# Antibody recognition of a DJ-1/PfpI family protein

The target was a DJ-1/PfpI family protein from Gammaproteobacteria.

Target sequence: MKKVILFLCQGLEEYEASAFTDAIGWTTTYGMEPVELVTVGLRKKVKCAWNFTIEPEYQLDEIDGDSFDAIAIPGGMSRAGFYEDAFDERLVSLIRKFNNQNKIIASVCVGALPVAKSGALCE

Starting antibody Fv, numbered sequentially along each chain (heavy residues are marked H:, light residues L:, and target residues have no prefix): VH: EVQLVESGGGLVQPGGSLRLSCATSGYTFSEYWIHWMRQAPGKGLEWVAGIDPEDDLKSHNQRFMDRFTISVDKSTSTAYMQMNSLRAEDTAVYYCARKVYPESDDSSRSVIVWGQGTLVTVSS VL: DIQMTQSPSSLSASVGDRVTITCRASQDILNFLNWYQQKPGKAPKLLIYYADRLESGVPSRFSGSGSGTDYTLTISSLQPEDFATYYCQQGLVKAWTFGQGTKVEIK

This is the structural model for those sequences.
């Protein structure tokens, strides 16, 4: 079973996060290999770009990232606070670990910014 | 082969201090968090703290109330735990450990690799 | 912190017996549960990871099951080398927590 972090930055676009959740949900429904999706954030409550407020299941500081196989990072709106979370050194450090360990890193739109900051795209 | 070797244990008086070392080899030191565990005689295992050597990020078990401080030396691939204000209840075998994520692993597993342990005895 | 409770704390069994050990978490740990074997004077050895995945080199008589908060380790036919203490451990959060252990002894 693959274990995936869905990283929920402040100001994320709701549709981009749901693209990951729907894709994983449909793979399970069609009898493909099961995927465990765990939501992680830097804030107890994340205000999304379009007024949804969502609560990540875990905070980044508490999750054991070494236990996971992949990280997925939806994009968001700069004026909604996305860049503050996307460039947090703890998130960048986690992505760098995933890259160094040859794990899967997936991103949508500006969700690639923390990936670039980590150095993962320089190789 | 991944190896972790603890050292620095011994007999100490209550209120004393010790510094434990964890020398590592066989992997890229910075790629994984390294952790300290302990096991009191006849008791179970307890996580103490962890550190990311690459970015110097730390996580602590709040039960130890900052009496134990962890650090790393990347140039020697060694992790340390400074233990202060030691009490009789701190008597235990102390292990360093890391998770391994094998490069050729066909499963998405992450497993703990343990050192051999070093005994700390706190007694008058 | 996520508390892990094992049952029983000890058991006596004969070679060939089927042995079952249970582990309960204080909250859902999403199958991030490992089983370890520990012999006196040695560090723990991984048997099962992610609730039901057998570690490479571990005999197939060991199996894991469960989900949510309730997990089980089974030894289908106990062998002489299986007399040891067994621990469960949650790996979801960095404050790793272990069950108190189950000692399996010769009857």
């Amino acid at each position: 079973m693959k274990k995936v972090i869905l990283f929920l930055c402040q100001g994320l676009e709701e549709y981009e996060a749901s693209a990951f959740t729907d894709a994983i949900g449909w793979t399970t429904t069609y009898g493909m290999e099961p995927v465990e999706l765990v939501t992680v954030g830097l804030r107890k409550k994340v205000k999304c770009a379009w007024n949804f407020t969502i609560e990540p299941e875990y905070q980044l500081d508490e999750i054991d990232g070494d236990s996971f196989d992949a990280i997925a990072i939806p994009g968001g709106m700069s004026r909604a606070g996305f860049y503050e979370d996307a460039f947090d050194e703890r998130l960048v450090s986690l992505i760098r670990k995933f890259n160094n360990q040859n794990k899967i890193i997936a991103s949508v739109c500006v969700g690639a910014l923390p990936v670039a900051k980590s150095g993962a795209l320089c190789e | 082969e991944v190896q972790l070797v603890e050292s620095g244990g011994g007999l100490v008086q209550p209120g004393g201090s010790l510094r434990l070392s964890c020398a590592t080899s066989g992997y890229t030191f910075s790629e994984y968090w390294i952790h300290w565990m302990r096991q009191a005689p006849g008791k179970g295992l307890e996580w103490v703290a962890g550190i990311d050597p690459e970015d110097d990020l730390k996580s602590h078990n709040q039960r130890f109330m900052d009496r134990f401080t962890i650090s790393v030396d990347k140039s020697t691939s060694t992790a340390y735990m400074q233990m202060n204000s030691l009490r009789a209840e701190d008597t235990a075998v102390y292990y360093c450990a890391r998770k391994v994520y094998p490069e050729s692993d066909d499963s998405s597993r992450s497993v703990i690799v343990w050192g051999q342990g070093t005994l700390v005895t706190v007694s008058s | 912190d996520i508390q892990m409770t094992q049952s029983p704390s000890s058991l006596s069994a004969s070679v060939g017996d089927r042995v079952t050990i249970t582990c309960r978490a204080s909250q859902d740990i999403l199958n991030f549960l490992n089983w370890y074997q520990q012999k006196p004077g040695k560090a723990p050895k991984l048997l099962i990871y992610y609730a039901d995945r057998l570690e490479s080199g571990v005999p197939s008589r060991f199996s894991g099951s469960g989900s949510g908060t309730d997990y089980t380790l089974t030894i289908s036919s106990l062998q002489p080398e299986d007399f040891a203490t067994y621990y469960c451990q949650q790996g979801l959060v960095k404050a790793w927590t272990f069950g108190q252990g189950t000692k399996v002894e010769i009857k």

All structures and binding effects described here were predicted, and none was measured.

## 1. L:Val93→Leu

L:Val93, in CDR-L3, rested against the target's Tyr58 and Glu62. The entry for leucine was a predicted improvement on the starting design, and this variant became the current lead. Leucine kept both neighbours, while L:Leu30 gained contact with Val38. The longer hydrocarbon chain probably covered the tyrosine ring more fully.

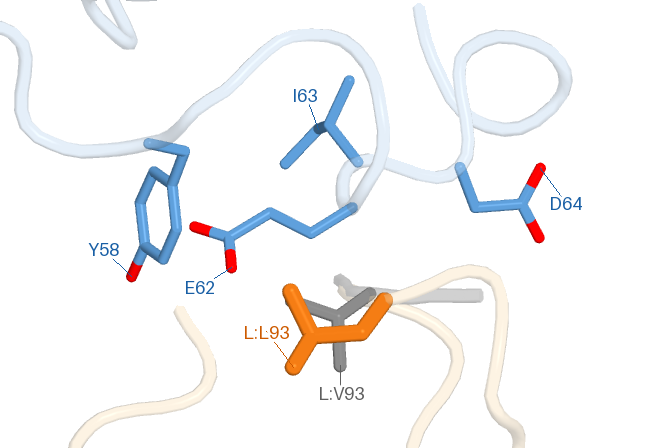
L:Val93→Leu near Tyr58 and Glu62, with the old side chain gray, the new one orange and target residues blue. Dashes in these pictures mark polar contacts in a single prediction; the text goes by what most predictions agree on, which may be fewer bonds.

## 2. H:Leu57→Ser and H:Lys99→Tyr

H:Leu57, in CDR-H2, only grazed Ser93, whereas H:Lys99, in CDR-H3, formed a salt bridge with Asp64, lay against Asp66 and hydrogen-bonded to Ser67. For predicted binding, the pair of changes was severely harmful. The complex could not be modelled reliably. Removing a positive charge from an acidic patch was a plausible cause, although the two changes could not be separated.

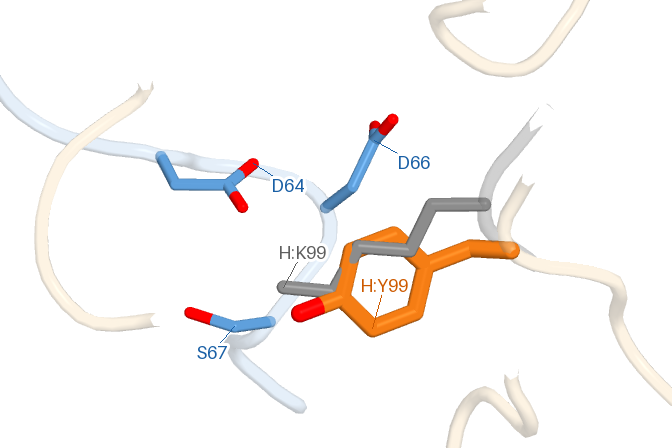
H:Lys99→Tyr with Asp64, Asp66 and Ser67.

## 3. H:Glu54→Asn

H:Glu54, in CDR-H2, lay along Arg96, paired with the charge of Lys97 and hydrogen-bonded to Asn100. The computed affinity of the asparagine variant came out far behind the current lead. No dependable binding geometry emerged. Being shorter and neutral, asparagine presumably suited this basic helix less well.

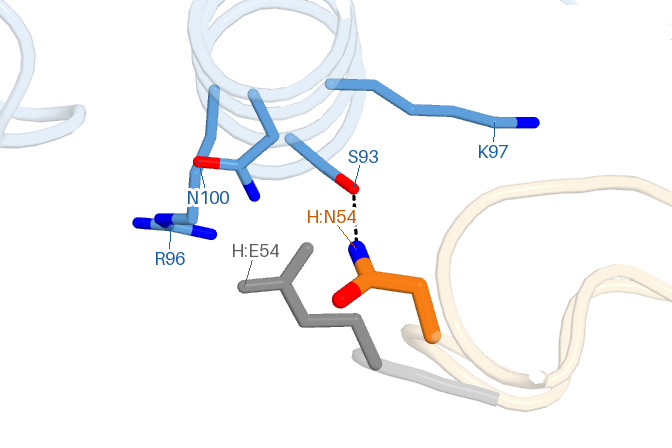
H:Glu54→Asn with Arg96, Lys97 and Asn100.

## 4. H:Asp55→Asn

The neighbouring H:Asp55 touched and hydrogen-bonded to Ser93 and made a salt bridge with Arg96. Under the change to asparagine, predicted affinity fell sharply. The amide preserved the Ser93 contacts but lost the salt bridge; H:Glu54 paired with Arg96 instead and released Asn100. Because the two side chains are nearly identical in shape, the result pointed to a need for negative charge.

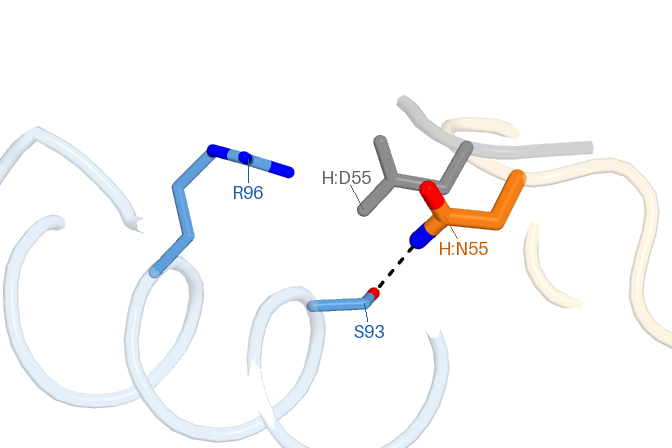
H:Asp55→Asn with Ser93 and Arg96.

## 5. H:Ser30→Glu

H:Ser30, in CDR-H1, hydrogen-bonded to Lys97 through its backbone. Glutamate registered essentially no predicted difference from the current lead and was not adopted. The backbone bond persisted, and the new carboxylate found no partner, which probably explained the indifference.

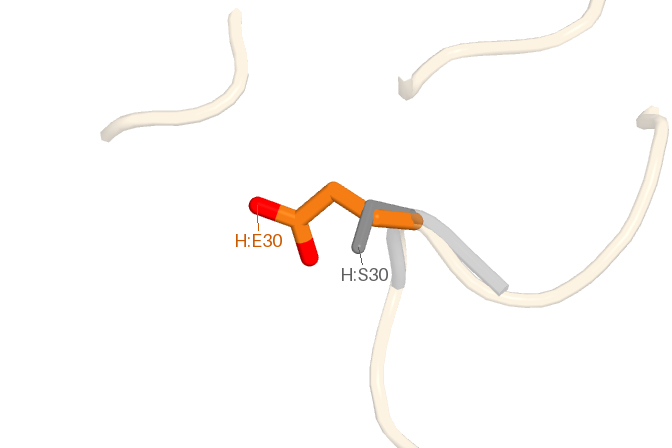
H:Ser30→Glu, with no target residue close enough to be drawn.

## 6. L:Leu93→His and L:Lys94→Ile

L:Leu93 leaned on Tyr58 and Glu62. L:Lys94 hydrogen-bonded to the backbone of Asp61, made a backbone-to-backbone bond with Glu62 and lay across Ile63 and Asp64. For modelled binding, replacing both was highly damaging. The antibody could no longer be placed with confidence. A polar ring may have fitted poorly against Tyr58, or the acidic surroundings may have missed the lysine; neither change was isolated.

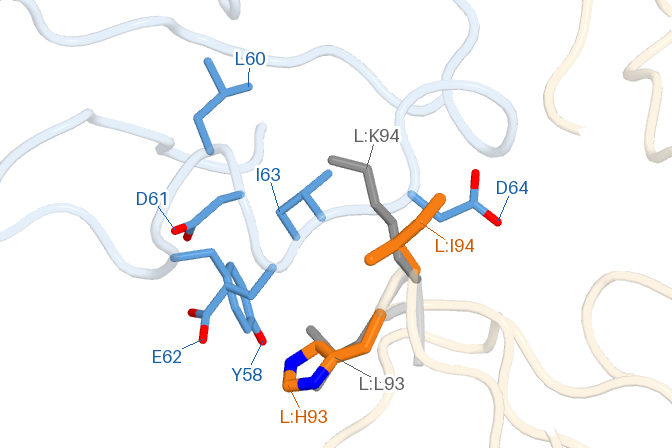
L:Leu93→His and L:Lys94→Ile with Tyr58 and the stretch from Leu60 to Asp64.

## 7. L:Tyr50→Trp and L:Gly91→His

L:Tyr50, in CDR-L2, lay against Lys3, and L:Gly91, in CDR-L3, bonded to Ser67 through its backbone. The predicted affinity of the double variant came out ahead, and it became the current lead. Tryptophan reached Met1 as well as Lys3, while histidine added a side-chain hydrogen bond to Ser67. Either or both may have helped, evidently enough to offset H:Glu54 losing its bonds to Lys97 and Asn100, and H:Glu31 its contact with Asn100.

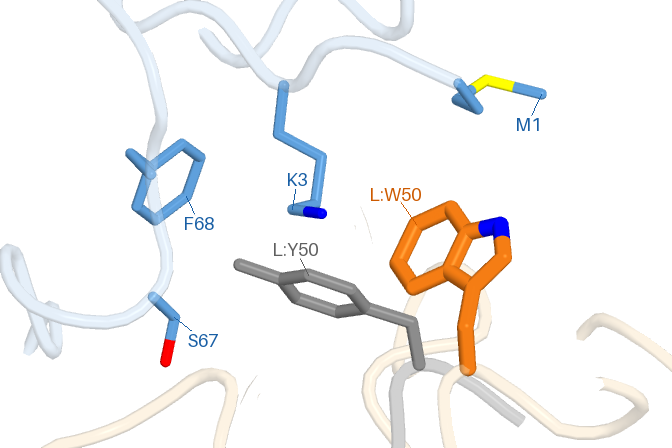
L:Tyr50→Trp with Met1, Lys3, Ser67 and Phe68.

## 8. H:Glu54→Asn

In the new lead, H:Glu54 merely rested against Arg96. With asparagine substituted again, computed affinity went down. The new residue scarcely reached Ser93. H:Ser30 lost its bond to Lys97, and H:Asp52 and H:Asp55 loosened their hold on Ser93, although L:Lys94 drew closer to Asp61 and Glu62. Even without a salt bridge, glutamate's length or charge seemed to help seat the heavy chain on the helix.

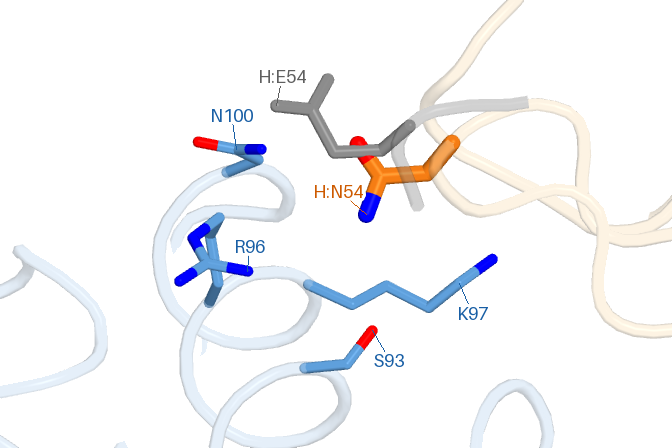
H:Glu54→Asn with Ser93, Arg96 and Lys97.

## 9. H:Tyr101→Trp

H:Tyr101, in CDR-H3, contacted Asp69 and Lys103. Tryptophan was a predicted improvement on the current lead and was carried forward. It touched only Lys103, while H:Arg109 gained a hydrogen bond to the backbone of Met1. The broader ring may have covered the lysine's aliphatic stem better, but the contacts did not clearly explain the gain.

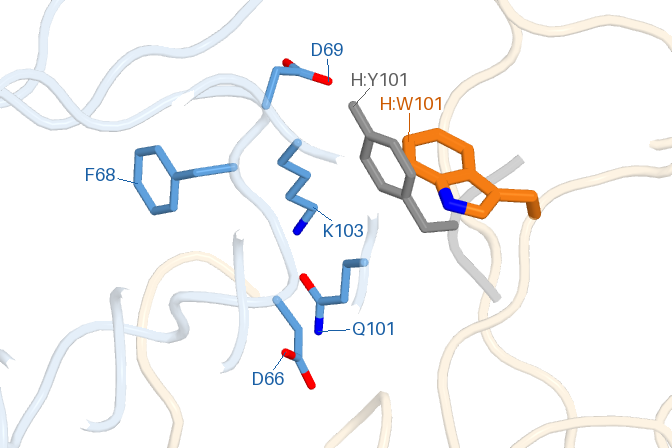
H:Tyr101→Trp with Asp69, Gln101 and Lys103.

## 10. H:Lys99→Ser

H:Lys99 still engaged Asp64, Asp66 and Ser67. For predicted binding, shortening it to serine was harmful. Serine touched and hydrogen-bonded to Asp66 but reached neither Asp64 nor Ser67. New contacts from H:Pro102 to Phe68 and Lys103 did not compensate. This single change suggested that the site needed lysine's reach and positive charge.

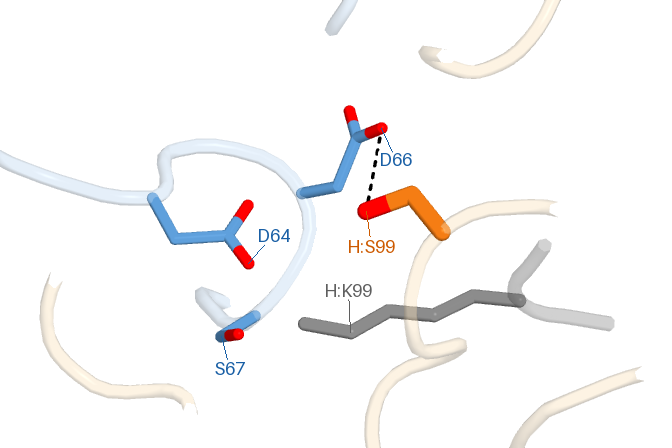
H:Lys99→Ser with Asp64, Asp66 and Ser67.

## 11. L:Lys94→Arg

L:Lys94 bonded to the backbones of Asp61 and Glu62 and lay over Ile63 and Asp64. The modelled affinity of the arginine variant came out about even, so lysine stayed. Arginine retained these contacts and added a bond to the Ile63 backbone, while H:Arg109 let go of Met1. Either long, basic side chain apparently served.

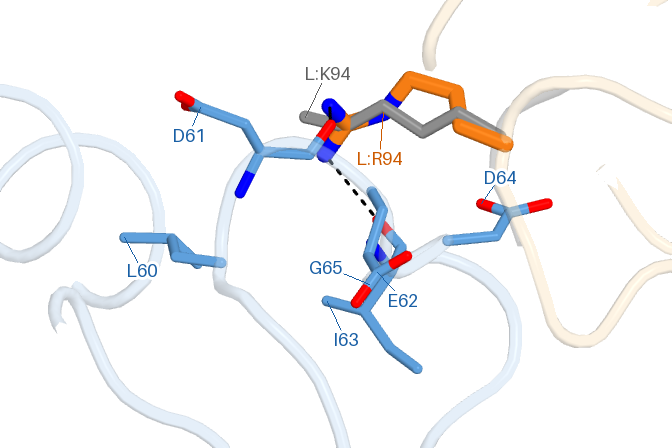
L:Lys94→Arg with Asp61, Glu62, Ile63 and Asp64.

## 12. L:His91→Ser

L:His91 held Ser67 through both its backbone and its side chain. Under the change to serine, expected affinity declined. Of those bonds, only the backbone one survived; elsewhere, H:Trp101 gained Asp69 and H:Arg109 lost Met1. Serine was probably too short to stand in for the imidazole, which supported a contribution from histidine in variant 7.

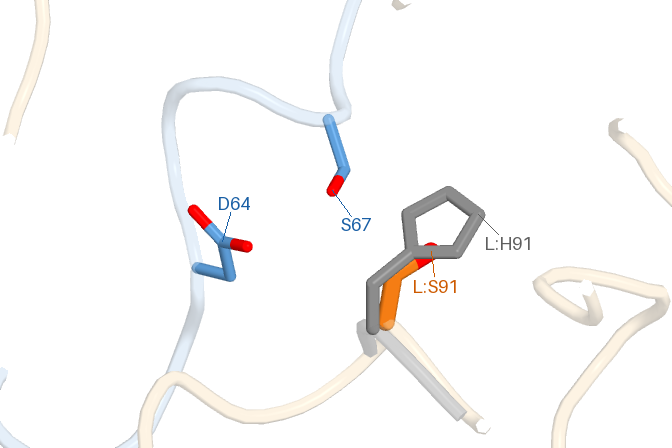
L:His91→Ser with Asp64 and Ser67.

## 13. H:Arg109→Ala

H:Arg109, in CDR-H3, bonded to the Met1 backbone and formed a salt bridge with Asp69. Alanine was computed to be about level with the current lead, which was retained. The methyl group only brushed Asp66, and both polar interactions vanished. They apparently contributed little, perhaps because water competed for them, making the Met1 bond an unlikely explanation for earlier gains or losses.

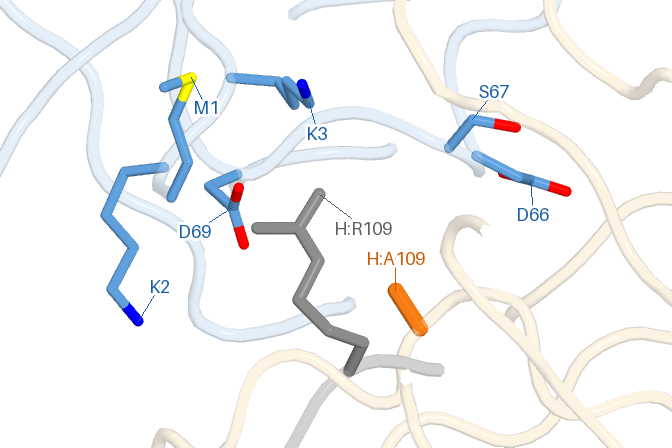
H:Arg109→Ala with Met1, Asp66 and Asp69.

## 14. H:Tyr32→Leu and H:Lys99→Asn

H:Tyr32, in CDR-H1, lay against Asp66 and Gln101, while H:Lys99 bridged to Asp64 and contacted Asp66 and Ser67. For predicted binding, the combination was detrimental. Leucine kept the tyrosine's partners, but asparagine lost the salt bridge and barely reached Asp66 and Ser67. H:Ser30 and H:Trp33 also withdrew from Lys97. Loss of the lysine was the likelier cause, given variant 10, though leucine could not be cleared.

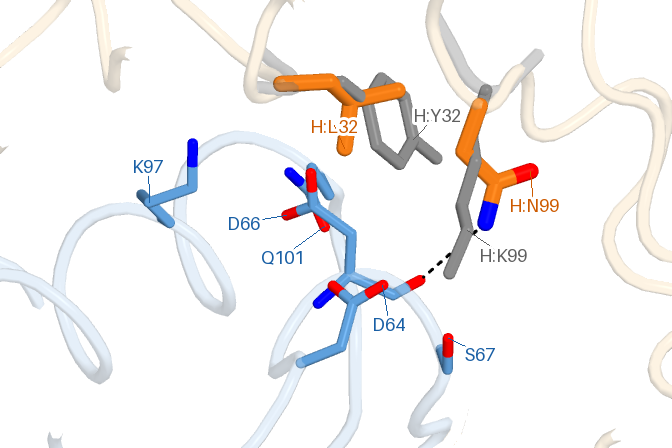
H:Tyr32→Leu and H:Lys99→Asn with Asp64, Asp66, Ser67 and Gln101.

## 15. H:Glu31→Asp

H:Glu31, in CDR-H1, bonded to Lys97 and Gln101 through its backbone. The predicted affinity of the aspartate variant roughly matched the current lead, and glutamate was kept. Aspartate preserved those bonds and also touched Asn100. With the main chain doing the bonding, a slightly shorter acid probably mattered little.

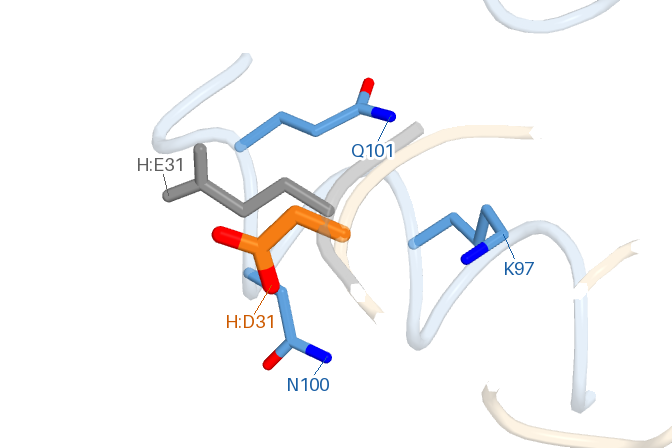
H:Glu31→Asp with Lys97, Asn100 and Gln101.

## 16. H:Leu57→His

H:Leu57 made only glancing contact with Ser93. With histidine in its place, modelled affinity dropped. The ring settled against Arg90, but H:Asp52 lost its bond to Ser93, and H:Asp55 lost both its close fit there and its salt bridge with Arg96. The new contact seemed to come at the cost of shifting CDR-H2 away from more valuable ones.

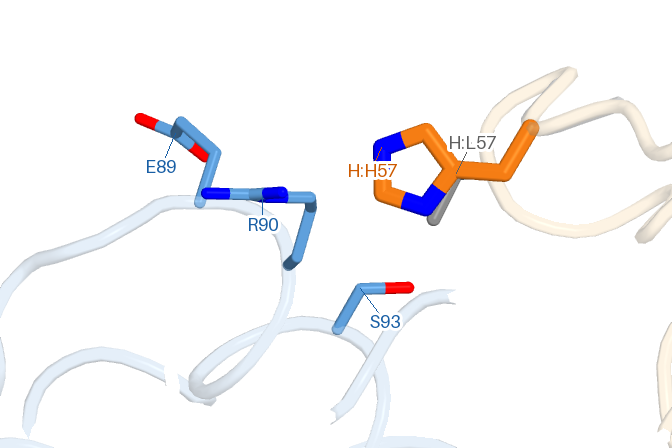
H:Leu57→His with Glu89, Arg90 and Ser93.

## 17. H:Glu31→Arg and H:Asp52→Val

H:Glu31 made backbone bonds to Lys97 and Gln101, and H:Asp52, in CDR-H2, hydrogen-bonded to Ser93 and formed a salt bridge with Lys97. The pair was a large predicted regression from the current lead. Arginine only touched Asn100, and valine rested on Lys97 without polar bonds. H:Ser30 released Lys97, while H:Tyr32 and H:Trp33 released Asp66. Removing two acids and adding a base probably spoiled the charge match with the helix, though each change's share remained unknown.

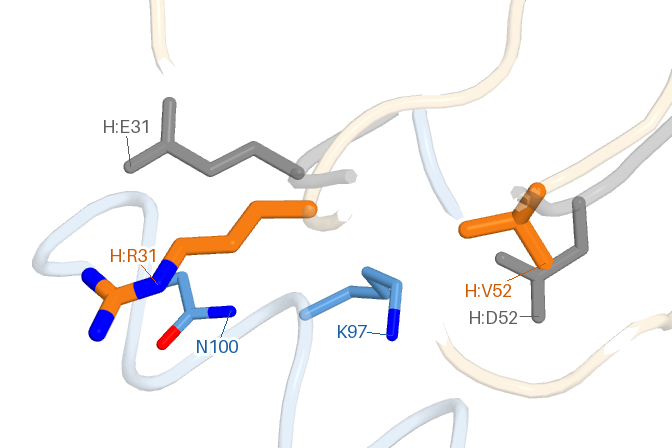
H:Glu31→Arg and H:Asp52→Val near Lys97 and Asn100, with the old binder laid onto the new pose.

## The final design

The best design was variant 9, which carried L:Val93→Leu, L:Tyr50→Trp, L:Gly91→His and H:Tyr101→Trp. It was predicted to bind far better than the starting antibody, with moderate confidence in the modelled interface.

Final sequence: VH: EVQLVESGGGLVQPGGSLRLSCATSGYTFSEYWIHWMRQAPGKGLEWVAGIDPEDDLKSHNQRFMDRFTISVDKSTSTAYMQMNSLRAEDTAVYYCARKVWPESDDSSRSVIVWGQGTLVTVSS VL: DIQMTQSPSSLSASVGDRVTITCRASQDILNFLNWYQQKPGKAPKLLIYWADRLESGVPSRFSGSGSGTDYTLTISSLQPEDFATYYCQQHLLKAWTFGQGTKVEIK

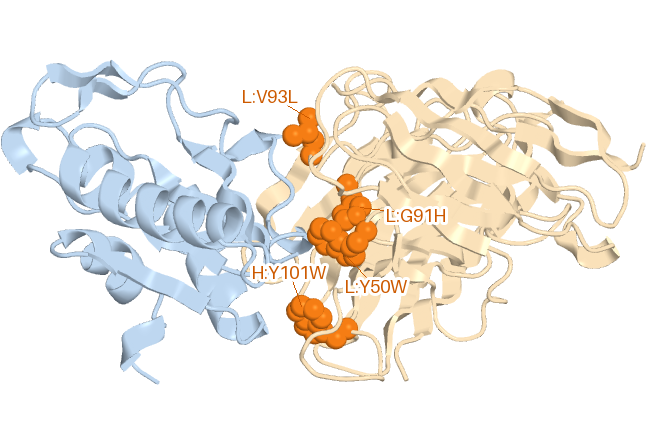
The final complex, with the target pale blue, the binder pale orange and side chains that differ from the start as orange spheres.

## What the target asked of a binder

The predictions favored matching two oppositely charged surfaces. The helix bearing Ser93, Arg96 and Lys97 called for acids at H:54 and H:55, and probably at H:52. The acidic stretch from Asp61 to Asp66 called for lysine at H:99 and accepted lysine or arginine at L:94.

Around these anchors, the models preferred leucine at L:93 against Tyr58, histidine at L:91 bonding to Ser67, and tryptophan at H:101 against Lys103. Tryptophan at L:50, beside Lys3, was favored only as part of a pair. H:30, H:31 and H:109 tolerated glutamate, aspartate and alanine, respectively.

The predictions argued against neutralizing the CDR-H2 acids, replacing H:Lys99 with an uncharged residue, shrinking L:His91, or gaining a peripheral contact at H:57 at the expense of the polar bonds to Ser93 and Arg96.